The target is NADH-quinone oxidoreductase from Bacillales.

Target sequence: MSEKPSKPKEPSPKQPTLDALVALLKTEVAADAVEEAVINEENGHLPTITVKNEHWLACARLLRYHPEWSCEYLRNLAGVDHETHLEVVYYLINLCTKAEAAVHVRTDRDQPSIASVTPIWPAANWCEREVYDLLGIAFPGHPDLRRIMMPDDWVGHPLRKDYEPLDSEV

Starting minibinder: SMIERLKRFLRFARRRYYVEFLNDDDEDLDLSDDDDDGEVKVRLRDKDPGPVVRLTLEITLLKIDGKWFIIVTSRQEPVN

Structure prediction before any mutation:
Amino acid sequence: MSEKPSKPKEPSPKQPTLDALVALLKTEVAADAVEEAVINEENGHLPTITVKNEHWLACARLLRYHPEWSCEYLRNLAGVDHETHLEVVYYLINLCTKAEAAVHVRTDRDQPSIASVTPIWPAANWCEREVYDLLGIAFPGHPDLRRIMMPDDWVGHPLRKDYEPLDSEV
Amino acid sequence: SMIERLKRFLRFARRRYYVEFLNDDDEDLDLSDDDDDGEVKVRLRDKDPGPVVRLTLEITLLKIDGKWFIIVTSRQEPVN
């Protein structure tokens, strides 16, 4: 998971798509925009990148509106609690070319924060609220970030590894 | 343990959500003291959804090489 295979077998048919995606982001956003780039062979050879948190919003806008990449469809997103950090994974599809990509954005555990993509993909609205509610990741720029699963007065984020539950309310 | 935390959360969550374990039935969920890898996956569906969509979450506790990963995957389903 944090380590690449030491010896790739043969080039993925999706490798050119990954290379083009990485080149685009590095050229148009920042030379350091992409922290990692791999082909996820276990998931249909899905091109998978990790984008530096501070560049994520600019990368997201580019991916959504670039004339050739135009990823109009956010299929879903997942929040992940690693031992050392938190992250969100975005699954993006260009509906015209059928190009697909997964994008990972990492955040520290202390004050976890990832720029909201709801203004870019409205489908993210409730997904970001769910991740905020259960894992505590803030999404600056979200139009109405509030709890959706737990009651408004619930203390803490119940699926964080470091969550310490209070006594149950009945 | 992480499994016990999930079970505690689910006791609360059952008041508002249908809870379905997606593993094989009655799998041994006591993974806290072993080096064995393992996965627990649970689906939560809102019992009283809004008029248009129902929230569906899948929570995965994945143990690999003695480390736990917690994955929350969200989606919206039409209510019809």
């Amino acid at each position: 998971m944090s380590e690449k295979p030491s010896k790739p077998k043969e080039p993925s048919p999706k490798q050119p798509t990954l290379d083009a995606l990485v080149a685009l982001l590095k050229t148009e956003v920042a030379a350091d925009a992409v922290e990692e780039a791999v082909i996820n062979e276990e998931n249909g050879h899905l091109p998978t990148i990790t984008v530096k948190n501070e560049h994520w919003l600019a990368c997201a806008r580019l991916l959504r509106y670039h004339p050739e990449w135009s990823c109009e469809y956010l299929r879903n997103l997942a929040g992940v609690d690693h031992e050392t950090h938190l992250e969100v994974v975005y699954y993006l599809i260009n509906l015209c070319t059928k190009a697909e990509a997964a994008v990972h954005v990492r955040t520290d555990r202390d004050q976890p924060s990832i720029a909201s993509v709801t203004p870019i993909w409205p489908a993210a609205n409730w997904c970001e609220r769910e991740v905020y509610d259960l894992l505590g990741i803030a999404f600056p720029g979200h139009p109405d970030l509030r709890r959706i699963m737990m009651p408004d007065d619930w203390v803490g984020h119940p699926l964080r590894k470091d969550y310490e539950p209070l006594d149950s309310e009945v | 343990s992480m499994i016990e935390r999930l079970k505690r959360f689910l006791r609360f969550a059952r008041r508002r959500y249908y809870v379905e374990f997606l593993n094989d039935d009655d799998e041994d969920l006591d993974l806290s003291d072993d080096d064995d890898d393992g996965e627990v996956k649970v689906r939560l569906r809102d019992k009283d959804p809004g008029p248009v969509v129902r929230l569906t979450l899948e929570i995965t506790l994945l143990k690999i090489d003695g480390k736990w990963f917690i994955i929350v995957t969200s989606r919206q389903e039409p209510v019809n």

All structures, and all effects on binding, are computed rather than measured.

## Trial 1: F12I and I59Q

Problem: Rate the binder substitutions F12I (helix 1) and I59Q (strand 3) together as positive, negative, or null for predicted affinity.

Solution: Negative, most likely. Neither the starting design nor the variant can be placed reliably on the target, so contacts cannot explain the result. The starting design remains the parent, the best design so far.

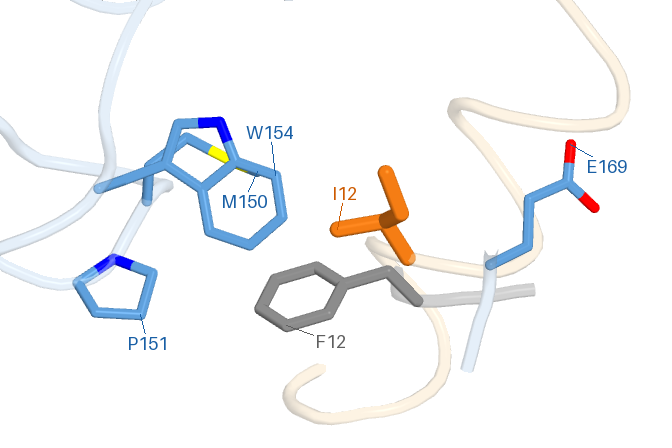
F12I near target M150, P151 and W154, with the old side chain gray, the new one orange and target residues blue. Throughout, dashed lines are the polar contacts of just the one model drawn; some don't hold up in repeat predictions, and the text doesn't count them.

## Trial 2: I71H and V72S

Problem: Relative to the parent, would I71H and V72S in strand 4 be expected to raise or lower binding?

Solution: Lower it, most likely. Two hydrophobic side chains turn polar, but the binding mode is still too uncertain to interpret. The parent stays.

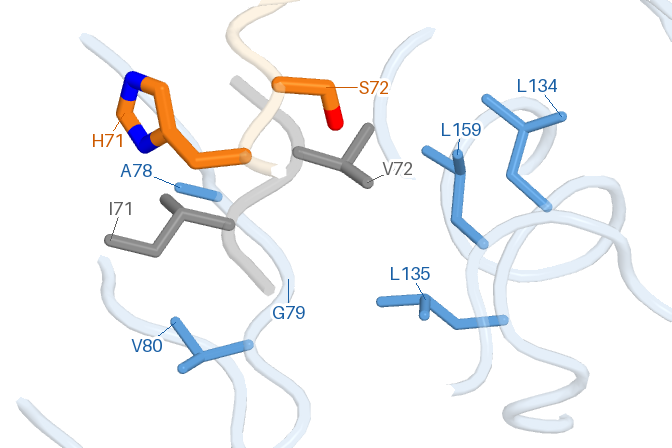
I71H and V72S near target A78, G79, V80 and L134.

## Trial 3: F9L and I70P

Problem: Give a verdict on F9L (helix 1) with I70P (strand 4): tighter, looser, or the same predicted binding?

Solution: Tighter, as modelled, and a well-defined complex emerges. Binder L9 nestles against target L134, M149, M150 and L159. Binder P70 rests on target D81, L159 and K161 and forms a backbone hydrogen bond with D81. Both plausibly help by covering nonpolar surface, though their effects cannot be separated. Both are carried forward.

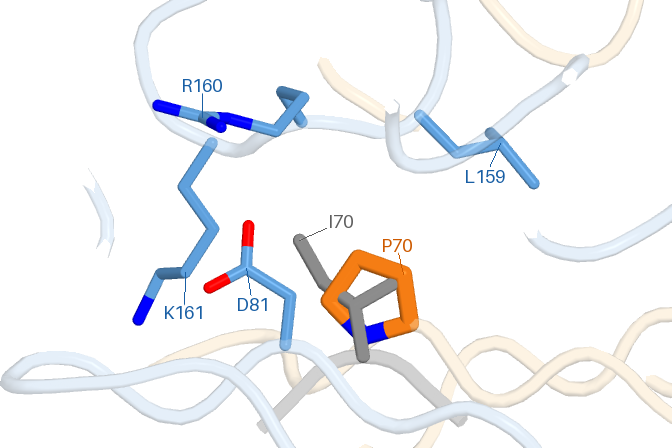
I70P beside target D81, L159, R160 and K161.

## Trial 4: I59K and K67M

Problem: Is I59K (strand 3) with K67M (strand 4) positive, negative, or null for predicted affinity?

Solution: Strongly negative, most likely. In the parent, I59 contacts target L134, M149 and L159, and K67 forms a salt bridge with target E83. The variant has no reliable placement. Burying a charge, losing the salt bridge, or both could be responsible. Neither substitution is kept.

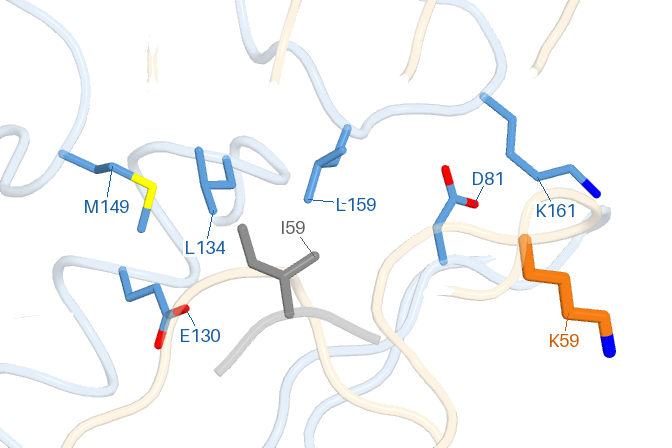
I59K overlaid on the parent's pose, near target L134, M149 and L159.

## Trial 5: L9Q and L44F

Problem: Would L9Q (helix 1) with L44F (strand 2) be expected to raise or lower binding?

Solution: Lower it sharply, most likely, and the binding mode becomes uncertain. Glutamine may be too polar for the hydrophobic patch under binder L9, while phenylalanine may crowd the spot where binder L44 meets target M149. The parent stands.

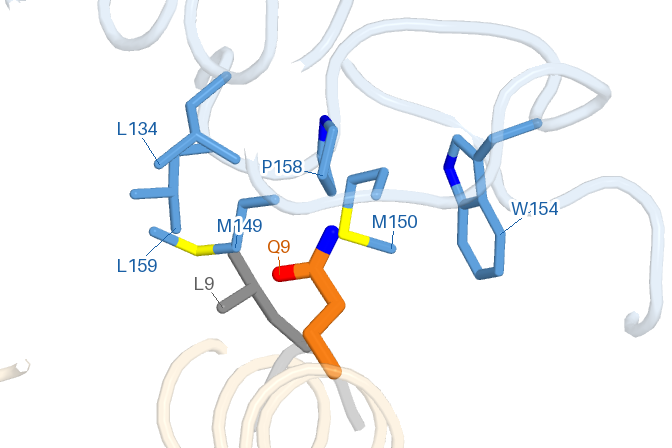
L9Q overlaid on the parent's pose, near target L134, M149, M150 and L159.

## Trial 6: R5I and V72Y

Problem: Is predicted binding tighter, looser, or the same with R5I (helix 1) and V72Y (strand 4)?

Solution: Much looser, as modelled, with no dependable pose. The parent's R5 hydrogen-bonds to the backbone of target R160 and touches Y163. Its V72 pairs with the backbone of target G79 amid E130, V131, L134 and L135. An isoleucine side chain cannot donate a hydrogen bond, and tyrosine may overfill valine's space. Both are dropped.

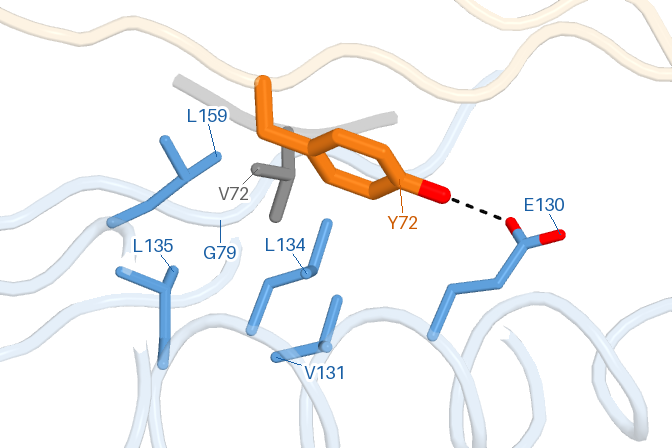
V72Y among target G79, E130, V131, L134 and L135.

## Trial 7: R8M and W68F

Problem: Rate R8M (helix 1) with W68F (strand 4) as positive, negative, or null for predicted affinity.

Solution: Null, most likely. Binder R8 only grazes target P165, whereas M8 lies against target M150 and W154. Meanwhile, binder position 68 loses its backbone hydrogen bond to target K161. Gain and loss may cancel, and the parent is retained.

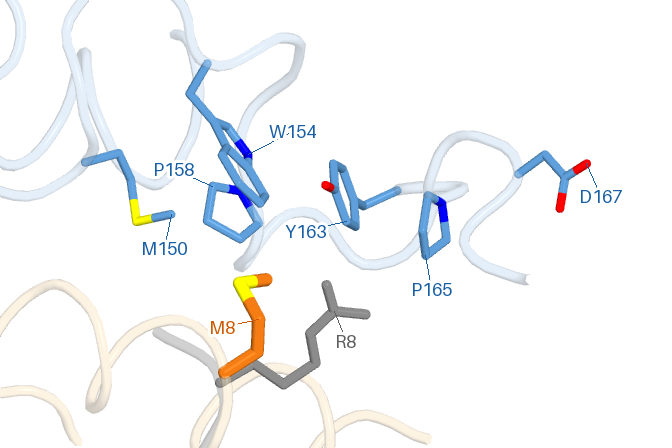
R8M near target M150, W154 and P165.

## Trial 8: L44Y

Problem: Relative to the parent, would L44Y in strand 2 be expected to raise or lower binding?

Solution: Lower it greatly, most likely. Binder L44 touches target M149, and tyrosine there is enough to leave the complex poorly defined. An aromatic ring may be too bulky, which would also fit the trial containing L44F. Leucine stays.

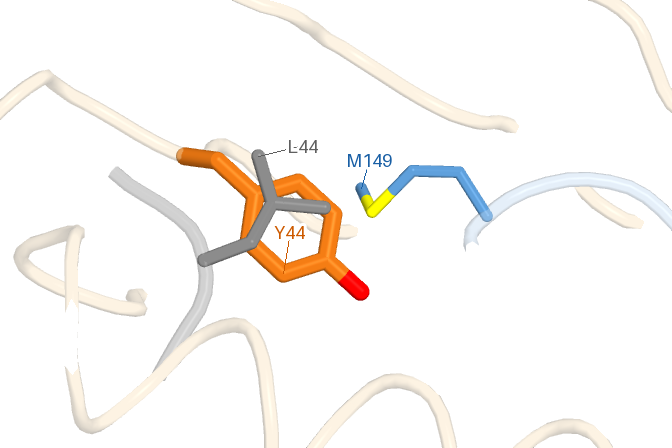
L44Y beside target M149.

## Trial 9: I59F and F69Y

Problem: Give a verdict on I59F (strand 3) with F69Y (strand 4): tighter, looser, or the same predicted binding?

Solution: Looser, by prediction. Binder F59 still reaches target M149 and L159 but not L134, while binder Y69 preserves the contact with target H82. Despite some new packing elsewhere, binder P70 loses its hydrogen bond with target D81, and binder A13 leaves target M149. The larger side chains may shift the fit. Neither is adopted.

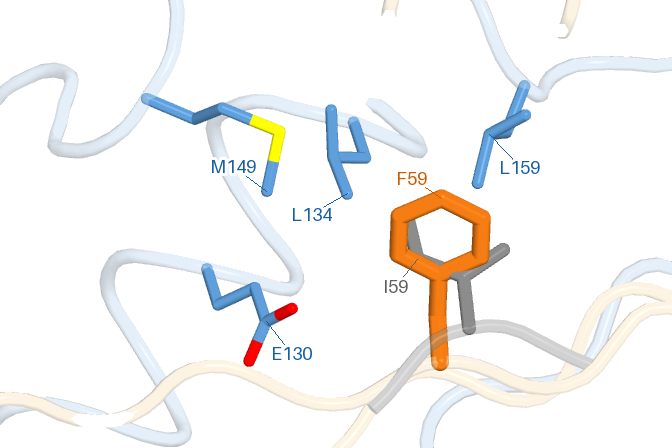
I59F near target L134, M149 and L159.

## Trial 10: L61F and Q76F

Problem: Is L61F (strand 3) with Q76F (strand 4) positive, negative, or null for predicted affinity?

Solution: Strongly negative, most likely, and the variant cannot be placed with confidence. The parent's L61 and Q76 merely brush target L159 and A123, respectively, so their contacts do little to explain the drop. The parent is unchanged.

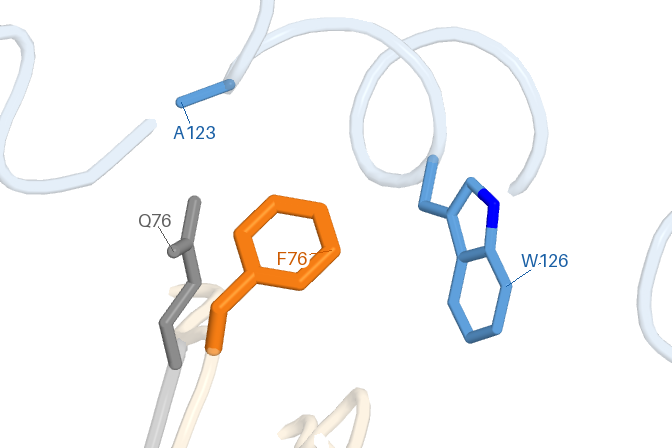
Q76F overlaid on the parent's pose, near target A123 and W126.

## Trial 11: R5K

Problem: Would R5K in helix 1 be expected to raise or lower binding?

Solution: Raise it, most likely. Arginine hydrogen-bonds to the target backbone at R160; lysine also bonds to it at K161 and Y163. Its compact charged tip seems to suit this loop's carbonyl oxygens, although binder F12 loses contact with target P151. R5K joins the parent.

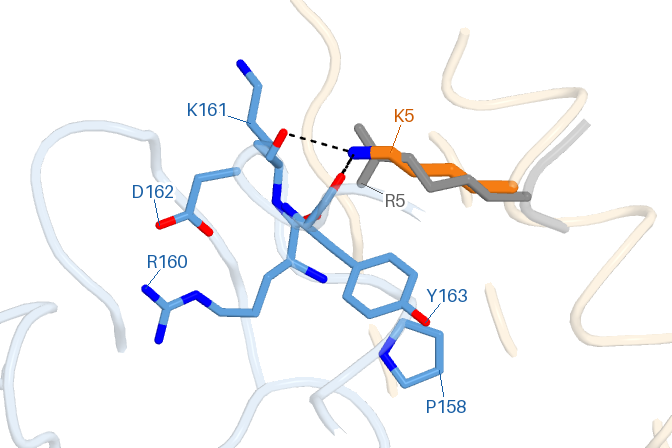
R5K beside target R160, K161 and Y163.

## Trial 12: L57V and P70V

Problem: Is predicted binding tighter, looser, or the same with L57V (strand 3) and P70V (strand 4)?

Solution: Much looser, as computed. Binder V57 touches target E130 but no longer M149. Binder V70 keeps the backbone bond with target D81 and contact with L159, but loses proline's packing against D81 and K161. Hydrogen bonds from binder Y17 to target I148 and binder T73 to target N76 also disappear. Either substitution could be responsible, and neither is kept.

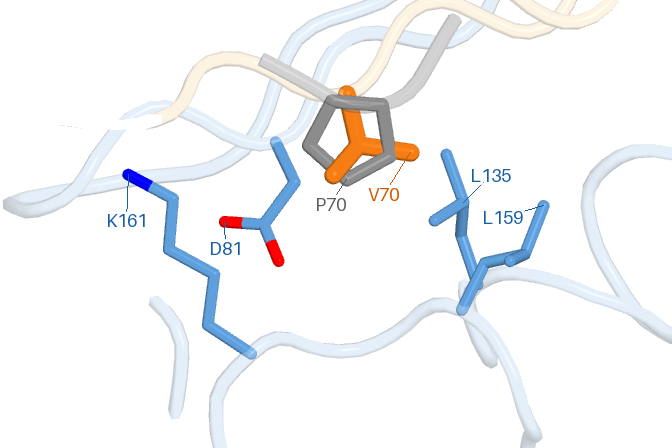
P70V beside target D81, L159 and K161.

## Trial 13: R16K and L57S

Problem: Rate R16K (helix 1) with L57S (strand 3) as positive, negative, or null for predicted affinity.

Solution: Positive, most likely. Binder K16 preserves the hydrogen bond to the backbone of target I148. Binder S57 trades packing against target E130 and M149 for a hydrogen bond to E130. Binder S74 gains hydrogen bonds to target E130 and the L77 backbone, while some contacts fade, including binder K5's bond to target R160. A hydroxyl may suit the acidic E130 better than leucine or valine does, but L57S is not tested alone. Both substitutions enter the parent.

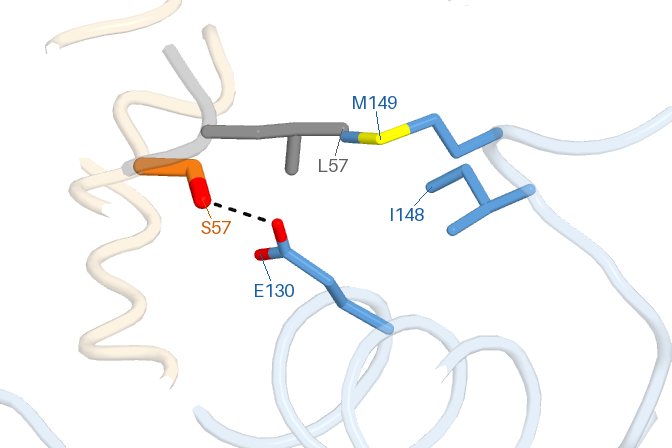
L57S near target E130, I148 and M149.

## Trial 14: P49A

Problem: Relative to the parent, would the loop substitution P49A be expected to raise or lower binding?

Solution: Lower it, most likely. Neither residue consistently touches the target, so direct contacts offer no explanation. Elsewhere, binder V53 leaves target W126 while strand 4 gains some packing. Proline may hold the loop in a useful shape, and it stays.

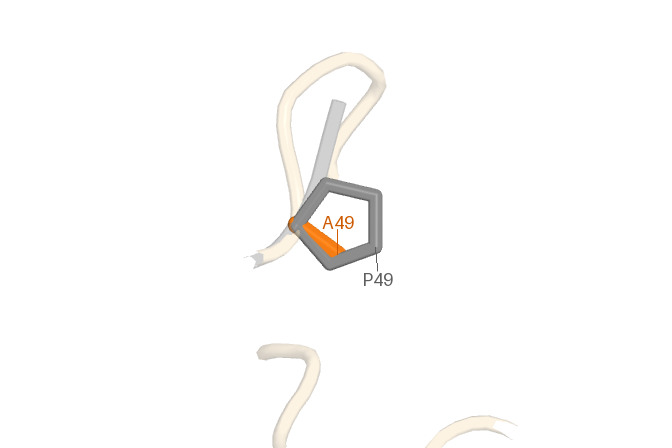
P49A, with no target residue close enough to draw.

## Trial 15: F69W and S74Q

Problem: Give a verdict on F69W and S74Q in strand 4: tighter, looser, or the same predicted binding?

Solution: Much looser, as modelled. Binder W69 still meets target H82. Binder Q74 touches target W126, C127 and E130 and bonds to the C127 backbone, but gives up serine's hydrogen bonds with target L77 and E130. The longer side chain may disturb the strand pairing, though F69W could contribute. Both are discarded.

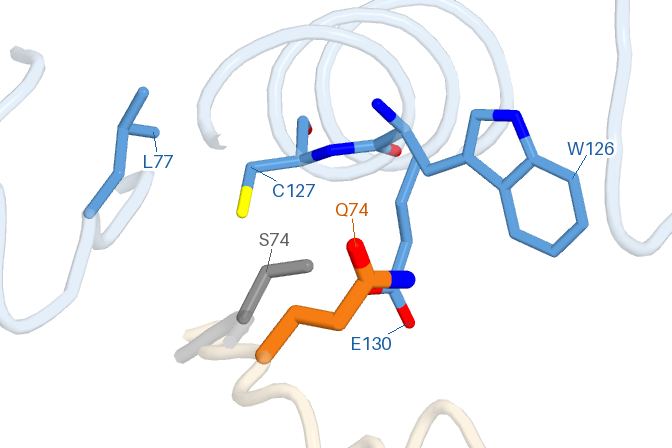
S74Q among target L77, W126, C127 and E130.

## What this target wants

The best design comes from trial 13. It carries R5K, F9L, R16K, L57S and I70P and is predicted to bind far better than the start.

Final minibinder: SMIEKLKRLLRFARRKYYVEFLNDDDEDLDLSDDDDDGEVKVRLRDKDPGPVVRLTSEITLLKIDGKWFPIVTSRQEPVN

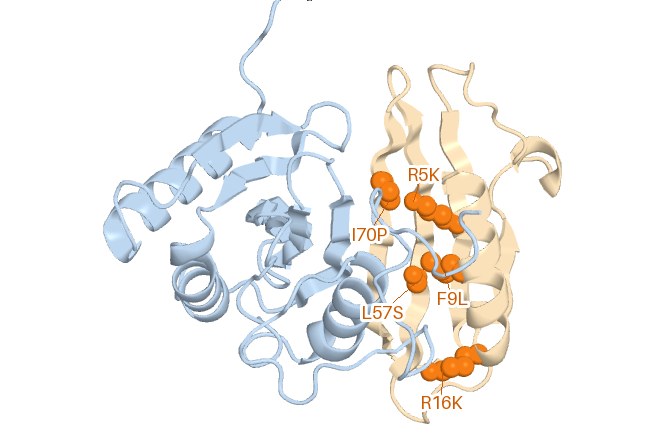
The final complex, with the target pale blue, the binder pale orange and side chains that differ from the start as orange spheres.

The predictions favor a binder strand that pairs backbones with target D81, G79 and L77 through the compact residues P70, V72 and S74. Alongside it, they favor aliphatic side chains at binder L9, L44 and I59, covering the hydrophobic patch of target L134, M149, M150 and L159.

Polar groups are favored where they find partners: lysine at binder position 5 for the backbone of target K161 and Y163, and small hydroxyl side chains at binder positions 57 and 74 for target E130. Proline is preferred to alanine at binder position 49, even without steady target contact.

The predictions argue against tyrosine at binder position 44. Less certainly, since these substitutions come in pairs, they disfavor polar or charged residues at binder positions 9 and 59, serine at 72, valine at 57 or 70, and extra bulk at 59, 61, 69, 72, 74 or 76.